Redesigning a helical minibinder against the zeste regulatory protein of a swimming crab

A binder for this site has to satisfy two kinds of surface at once. Part of the site is greasy, built around an exposed aromatic ring with small and aliphatic residues beside it, and needs well-fitted nonpolar side chains. Around that patch lie polar and positively charged groups, which lose their water when covered and need partners in return. The target is Regulatory protein zeste from the crab Portunus trituberculatus, possibly one domain of it. Every structure and every outcome described here was computed, and none was measured in the laboratory.

Target sequence: MAAAFSEKTCCSAPVSGLDKQQLIELVKEHIEVINDKSTKFYSANKKALAWQEIARKFSDVSGYKKTPQQVRKIWENIKNR

The starting point was a helical minibinder of 87 residues.

Starting binder sequence: NSPTERLFNFLQYFLRIVQRGGISAETAEELLDQTYEKIEATDLSQENKDMFYILLGKVLEKIKQGDQKGAIEVLSDVIRKVAPFLQ

Predicted starting complex, target first:
């Protein structure tokens, strides 16, 4: 059962509600860094690394390959609804 | 000069400092804050900016480790990746 759901085509397929909840949980693990309003290099480096890690974990659990920018965009859409 | 040209020139200045050796982590952090401001001044995509921030973090790690050759290699790579945006 699980193996059949881990392989998806590489396209901009819609993200399910369950996948959105998984992304929300991953973002919560990094929320202090993501919401850091500092403009200094250290903050920017940490934010870039956090989105990279979120994207890696999300891709692993969802079976869809998503870049850090793609998962960040999904999060922004969830946040701004 | 354009913001991308200013970034490129500053990165070359940074590289010269690292090549001299003996750079402190504090000095590297100050140069990186200035690099951050120059990156933010460009119209590069956020994806490209984030790539540079990640690579520049590796430069800082190499400097903290005393790995001068590693720091030079990574910073040279950043410069090469900025160059296509110079028009």
């Amino acid at each position: 059962m699980a193996a059949a759901f881990s392989e998806k085509t590489c396209c901009s397929a819609p993200v399910s509600g369950l996948d959105k909840q998984q992304l929300i949980e991953l973002v919560k693990e990094h929320i202090e860094v993501i919401n850091d309003k500092s403009t200094k290099f250290y903050s920017a480096n940490k934010k870039a690394l956090a989105w990279q890690e979120i994207a890696r974990k999300f891709s692993d659990v969802s079976g869809y390959k998503k870049t850090p920018q793609q998962v960040r965009k999904i999060w922004e859409n969830i946040k701004n609804r | 000069n354009s913001p991308t040209e200013r970034l490129f020139n500053f990165l070359q200045y940074f590289l010269r400092i690292v090549q001299r050796g003996g750079i402190s982590a504090e000095t590297a952090e100050e140069l990186l804050d200035q690099t951050y401001e120059k990156i933010e001044a460009t119209d590069l995509s956020q994806e490209n900016k984030d790539m540079f921030y990640i690579l520049l973090g590796k430069v800082l790690e190499k400097i903290k480790q005393g790995d001068q050759k590693g720091a030079i290699e990574v910073l040279s790579d950043v410069i090469r990746k900025v160059a296509p945006f110079l028009q």

On the target, F41 is the exposed ring, A44, A48 and L49 extend the greasy surface, and K40 and R72 carry the positive charge. T39, N45, Q52, P68 and Q69 complete the surroundings. The binder met this site with its second and third helices. From helix 2, L32, D33 and Y36 reached the target around F41 and K40. From helix 3, D50, Y53, I54 and L56 covered the stretch from F41 to R72. This design was the first parent, the running best against which each candidate was compared.

The first candidate carried D50->M and G57->I, both on helix 3. D50 had rested against target A48 and formed a salt bridge with R72, while G57 only grazed F41 and N45. Predicted affinity was far lower, and the parent stayed. The model no longer placed the binder with confidence, so there were no new contacts to read. Methionine cannot pair with R72, which probably hurt, though the share due to G57->I is unknown.

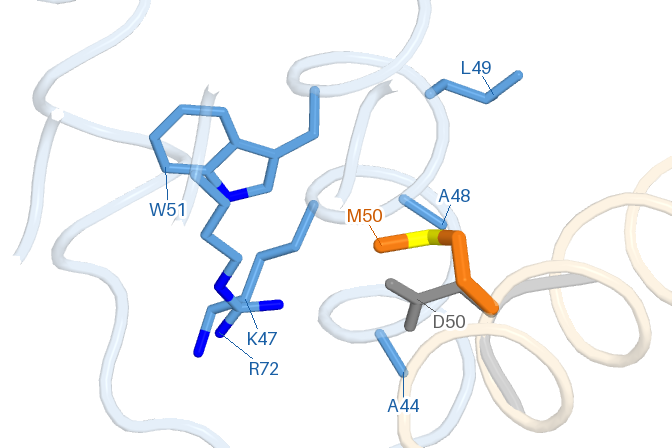
Close-up of D50->M laid onto the earlier design's pose, with the old side chain in gray, the new one in orange and target residues including A48 and R72 in blue. These views use one predicted model apiece and draw its polar contacts as dashes; the description keeps to bonds found in a majority of the models.

Next came D50->H with Y53->L. In the parent, Y53 lay against target F41 and A44, and its backbone hydrogen-bonded to N45. Predicted affinity was about the same, so the parent was kept. H50 now touched A48, Q52 and P68 and hydrogen-bonded to Q52, while L53 held all of the tyrosine's contacts. The new polar contact may have offset the lost salt bridge, but the pair does not show what either edit did alone.

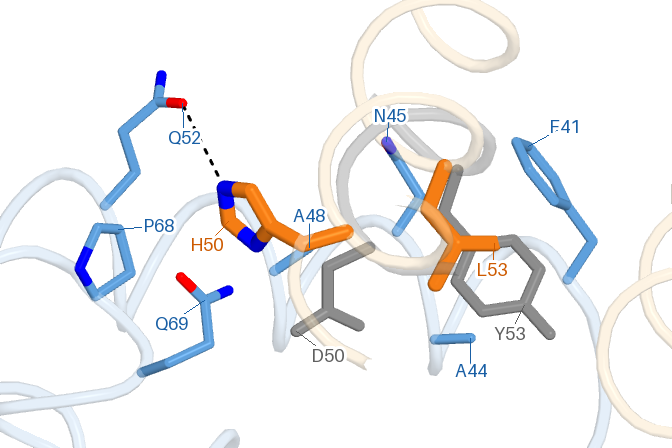
Close-up of Y53->L and D50->H with target residues including F41, A44, Q52 and P68.

A single edit followed on helix 2, E40->R, at a position with no steady contact to the target. Predicted affinity was essentially unchanged, and the parent remained. R40 brushed T39 at most, and Y53 lost its contact with F41. An edge position with so little contact would be expected to matter little by itself.

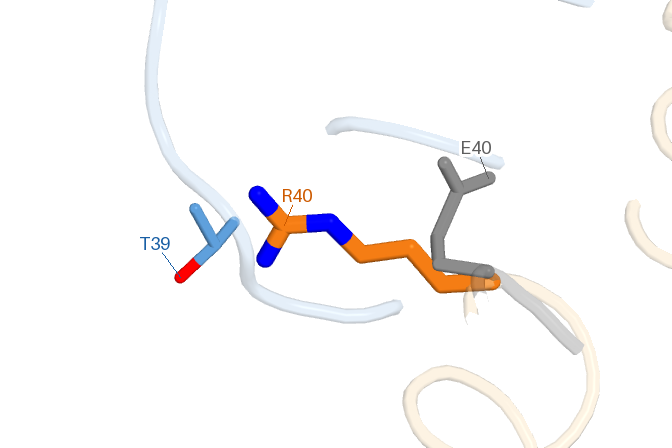
Close-up of E40->R with target residue T39.

Attention moved to L56 on helix 3, whose side chain sat against the F41 ring. The candidate was L56->Y. Predicted affinity was lower, and the parent stayed. The pose was no longer confident. Tyrosine is bulkier than leucine and carries a polar hydroxyl, either of which may suit this spot poorly.

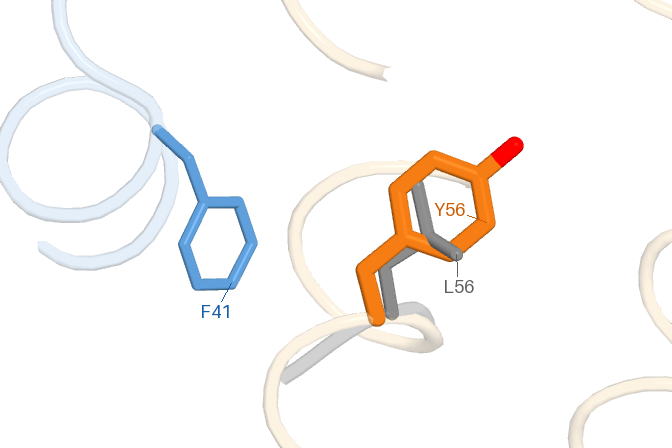
Close-up of L56->Y with target residue F41.

The same leucine was then replaced by the largest aromatic residue, L56->W. The prediction again came out lower, leaving the parent in place, and again the binder had no dependable placement. Since tryptophan is mostly nonpolar, excess size is the likelier common problem for the two aromatics.

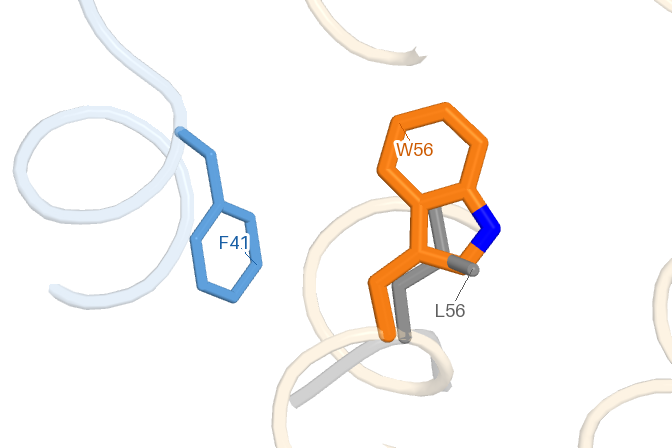
Close-up of L56->W with target residue F41.

A third edit at this position, L56->K, put a charged, flexible chain where leucine had met F41. Predicted affinity fell a long way, and the parent was retained. The modelled complex lost its confident arrangement here too. Burying a positive charge against a greasy surface is costly, which fits a larger drop than the aromatics gave.

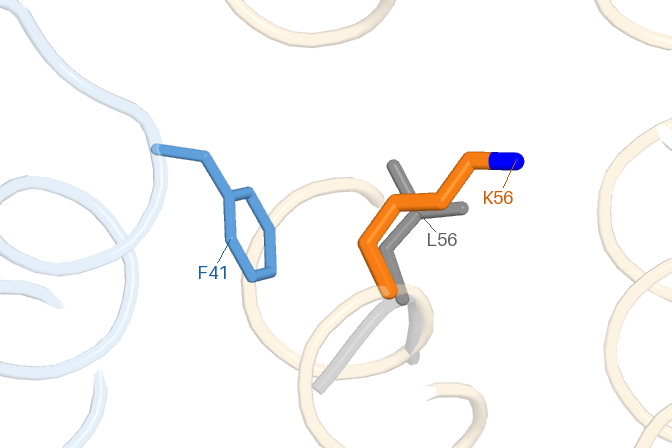
Close-up of L56->K laid onto the earlier design's pose, with target residue F41.

On helix 2, Y36->E was combined with E37->R. Y36 had lain across target T39, K40, F41 and A44, with a hydrogen bond to the backbone of T39; E37 had only skimmed T39. The candidate ranked level with the parent, which was kept. E36 still touched T39, K40 and F41 but lost A44 and the hydrogen bond, and R37 had no steady contact. A negative charge near K40 may have made up for the lost aromatic surface.

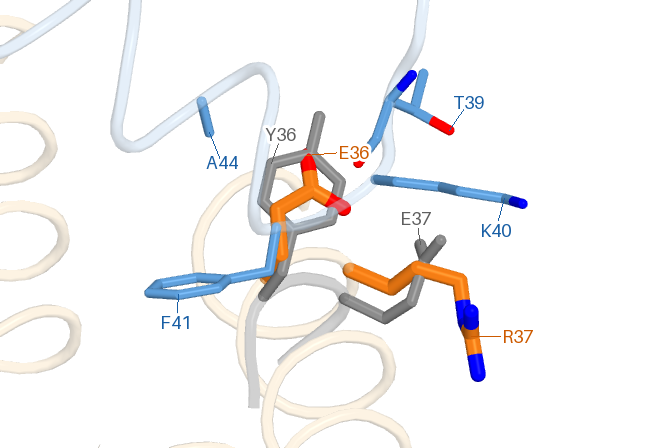
Close-up of Y36->E and E37->R with target residues T39, K40, F41 and A44.

D33->Y and E37->K were tried together next. D33 had sat against K40 and hydrogen-bonded to the backbone of F41. Predicted affinity was far lower, and the parent was unchanged. No confident pose emerged for either new side chain. The edits removed two negative charges and added a positive one near K40, a plausible reason for the loss, though they were not separated.

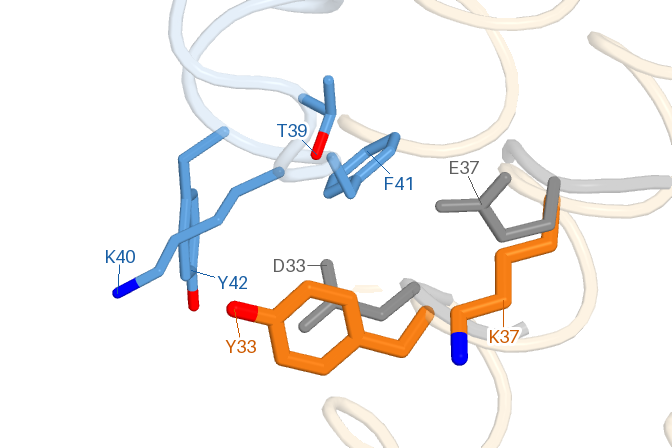
Close-up of D33->Y and E37->K with target residues T39, K40, F41 and Y42.

Another pair, Y36->R with Y53->H, altered both tyrosines facing the F41 region. The result was a much lower predicted affinity, and the parent held its place. The interface could not be modelled confidently. Arginine at 36 would bring positive charge toward K40, where glutamate had been tolerated, but the part played by H53 cannot be told apart.

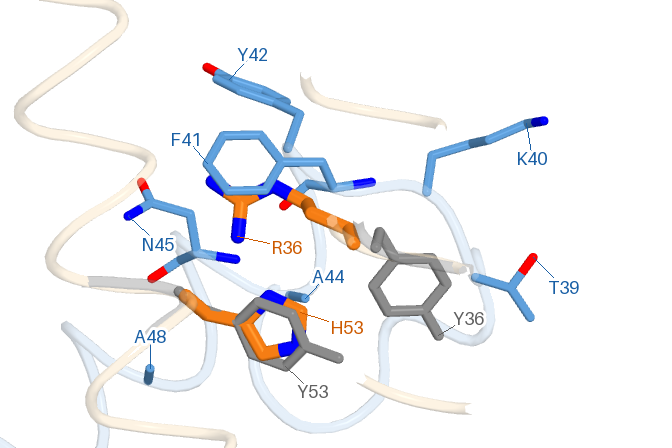
Close-up of Y36->R and Y53->H laid onto the earlier design's pose, with target residues including T39, K40, F41, A44 and N45.

The following candidate joined E37->R to E40->R, reversing two charges at the edge of helix 2. In the parent, E37 barely met T39 and E40 met nothing steadily. Predicted affinity was far higher, and this candidate became the new parent. The contacts do not explain the gain: R37 had no steady partner, R40 just reached T39, and D33 lost its contact with K40. E40->R alone had changed nothing, so the benefit came with E37->R, either by itself or in combination.

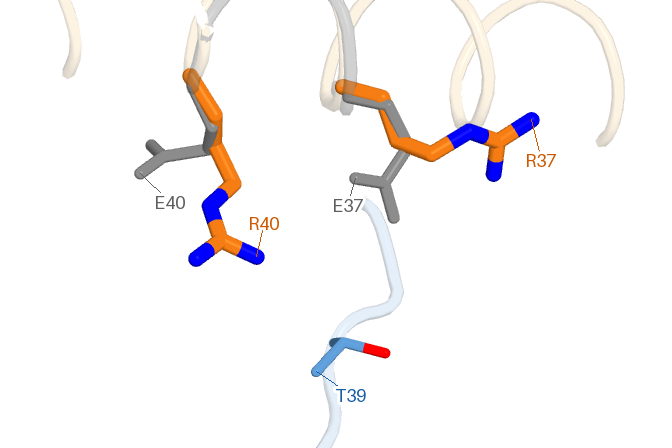
Close-up of E37->R and E40->R with target residue T39.

In this new parent, L32 lay against F41, and I54 touched A48, L49 and Q52. The next candidate changed both, with L32->G and I54->M. Predicted affinity dropped sharply, and the parent stayed. The model lost confidence in the complex. Glycine has no side chain to cover F41, a likely cause, while the effect of I54->M remains unresolved.

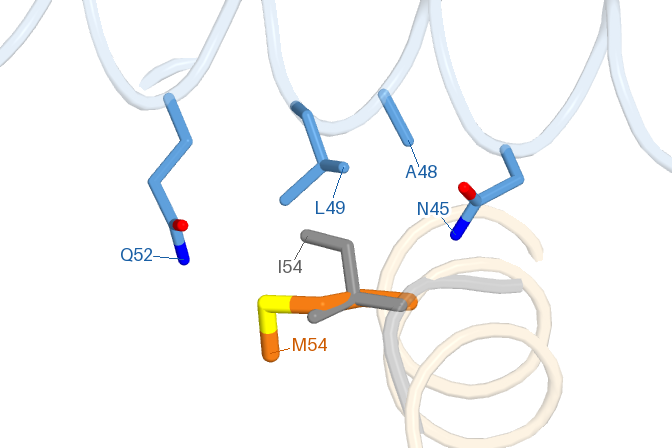
Close-up of I54->M laid onto the earlier design's pose, with target residues N45, A48, L49 and Q52.

D50->N tested the aspartate alone, replacing it with a neutral side chain of almost the same size. D50 was still touching A48 and paired with R72. Predicted affinity was far lower, and the parent was kept. The confident pose disappeared. With size and polarity nearly preserved, the lost negative charge is the natural suspect.

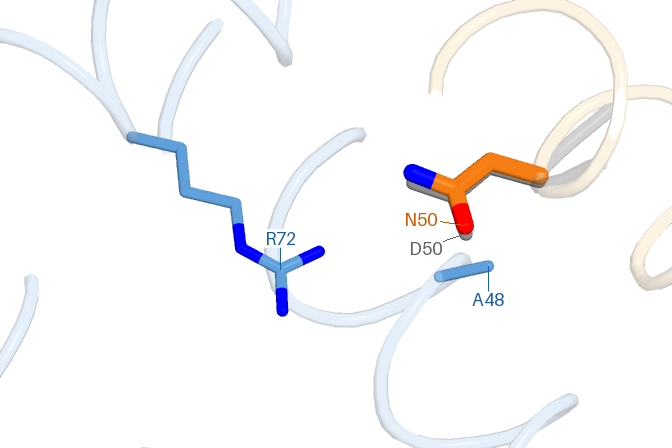
Close-up of D50->N laid onto the earlier design's pose, with target residues A48 and R72.

D50->L was then paired with I54->V. Predicted affinity was lower, and the parent did not change. This time the pose survived: L50 kept A48 but had no bond to R72, and V54 kept A48 and L49 but lost Q52. Both the missing charge pair and the smaller side chain at 54 could have contributed.

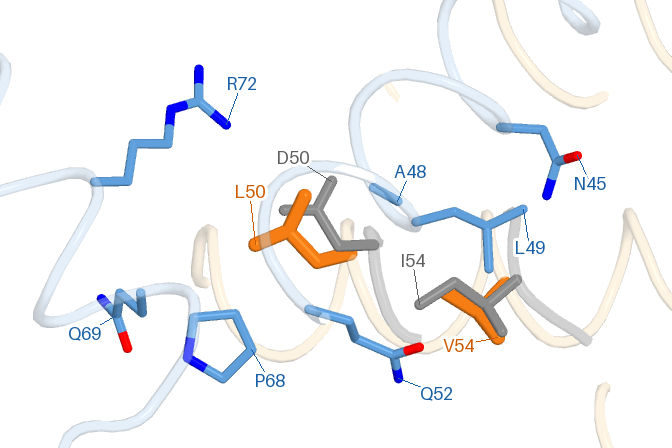
Close-up of I54->V and D50->L with target residues including A48, L49, Q52 and R72.

Y53->L now appeared by itself. In this parent the tyrosine touched only A44, besides its backbone hydrogen bond to N45. Predicted affinity was higher, and the leucine was carried forward in a new parent. L53 reached both F41 and A44, and the backbone bond persisted. A compact, wholly nonpolar side chain probably suits this greasy patch better than tyrosine.

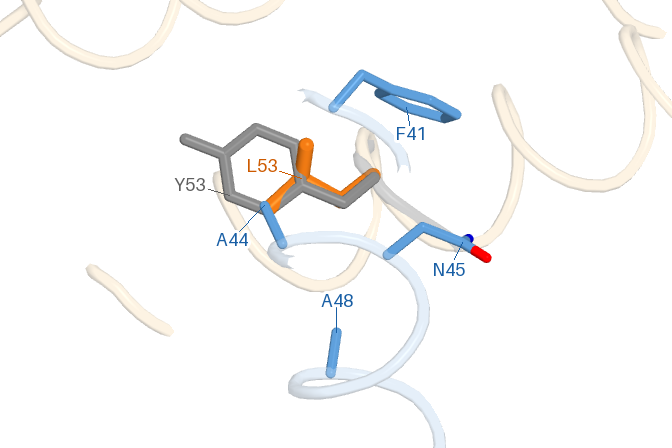
Close-up of Y53->L with target residues F41, A44, N45 and A48.

Two helix 3 edits came next, Q46->E and D50->H. Q46 had scarcely met R72, whereas D50 held the salt bridge to it and touched A48. The pair raised predicted affinity, and both edits entered the new parent. E46 took over the salt bridge with R72, while H50 touched A48, Q52 and P68 and hydrogen-bonded to Q52. It seems that the charge pair could move to 46 and free position 50 for other contacts, though neither edit was tested alone.

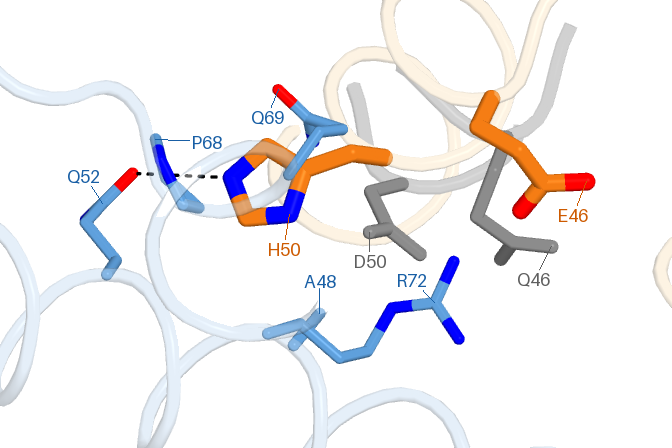
Close-up of D50->H and Q46->E with target residues A48, Q52, P68, Q69 and R72.

L32->I exchanged one greasy side chain for another of equal size but different branching, opposite F41. Predicted affinity was far lower, and the parent stayed. I32 still touched F41, and the only recorded loss was Y36's contact with T39. Those contacts do not account for so large a drop; a sensitivity to side-chain shape is possible.

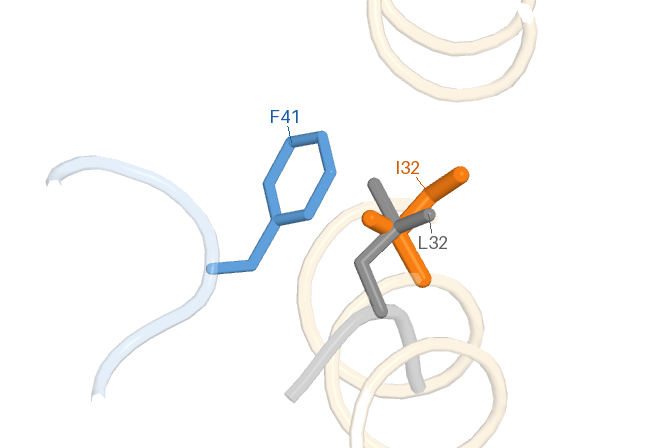
Close-up of L32->I with target residue F41.

I54->V returned, this time with L60->R. I54 was resting on A48 and L49, and L60 just grazed F41. The prediction was far lower, and the parent was retained. Neither new side chain had a confident position. Valine offers less greasy surface and arginine adds charge near an aromatic patch, but their effects cannot be divided.

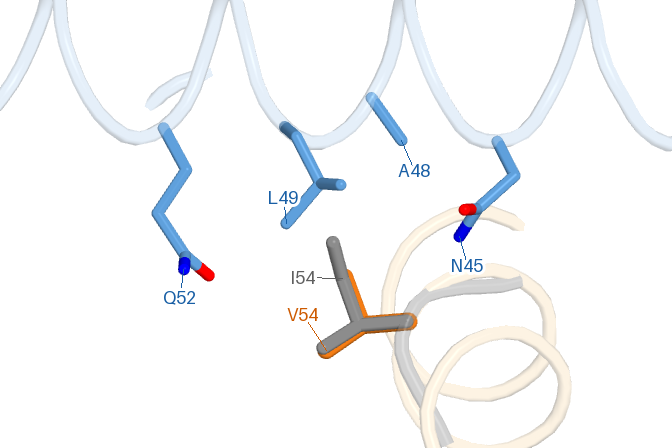
Close-up of I54->V laid onto the earlier design's pose, with target residues N45, A48, L49 and Q52.

D33->N removed a charge from helix 2. In the current parent, D33 formed a salt bridge with K40 and hydrogen-bonded to the backbone of F41. Predicted affinity was lower, and the parent remained. N33 kept the hydrogen bond and still touched K40, but a neutral side chain cannot form the salt bridge, which probably accounts for the loss.

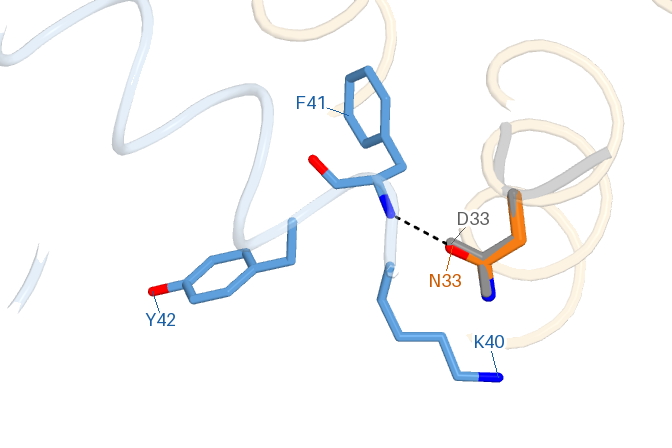
Close-up of D33->N with target residues K40, F41 and Y42.

Finally, L53->Y restored the original tyrosine in the improved setting, where L53 touched F41, A44 and A48 and its backbone bonded to N45. Predicted affinity was lower, and the parent stood. Y53 kept only the backbone bond, and H50 lost its hydrogen bond to Q52. This agrees with the earlier gain from leucine: the greasy contacts appear to matter here.

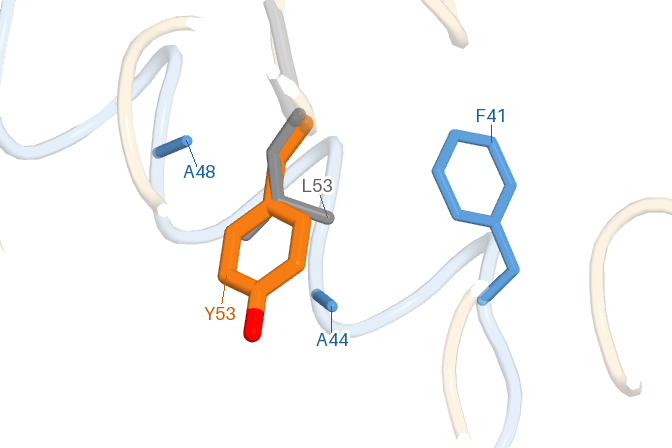
Close-up of L53->Y with target residues F41, A44 and A48.

The last parent was therefore the best design of the run, with a predicted affinity far higher than that of the start. It carries E37->R, E40->R, Q46->E, D50->H and Y53->L, and its modelled interface is confident.

Final binder sequence: NSPTERLFNFLQYFLRIVQRGGISAETAEELLDQTYRKIRATDLSEENKHMFLILLGKVLEKIKQGDQKGAIEVLSDVIRKVAPFLQ

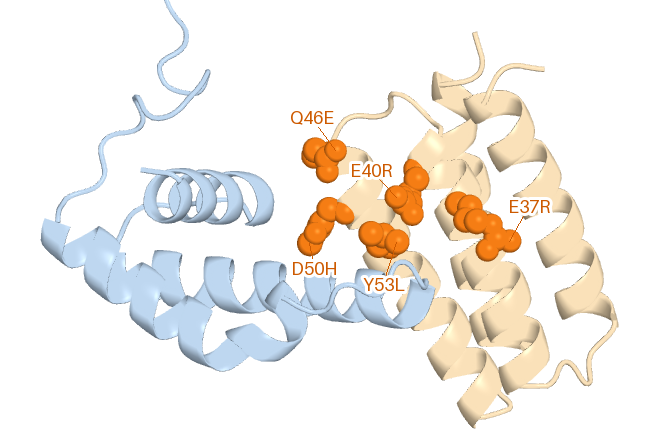
The whole final complex, with the target in pale blue, the binder in pale orange and the side chains that differ from the start as orange spheres.

Taken together, the predictions favor a binder that covers F41 with leucines from two helices. Position 32 wants leucine itself, since even isoleucine was costly. Position 56 also wants leucine: both larger aromatics lowered the prediction, and lysine did so more severely. Position 53 favors leucine over tyrosine, a preference seen in both directions. Isoleucine at 54 covers A48 and L49 and is best left alone, although its replacements were only ever tried alongside other edits.

The charged groups need matching partners. Aspartate at 33 suits K40 and the backbone of F41, and losing its charge alone lowered the prediction. R72 favors a negative partner, from aspartate at 50 or, in the best design, glutamate at 46. With glutamate at 46, histidine at 50 can serve Q52 and P68; neutral asparagine at 50, without that glutamate, did badly. Position 36 is best kept as tyrosine. Glutamate there was neutral in a pair, and arginine belonged to a pair that failed badly, so positive charge facing K40 is a risk.

Arginines at 37 and 40 came with the largest gain, but for reasons the contacts do not reveal, so they are better kept together than treated as a general rule. The main things to avoid are charge or excess bulk against F41, and leaving K40 or R72 without a negative partner.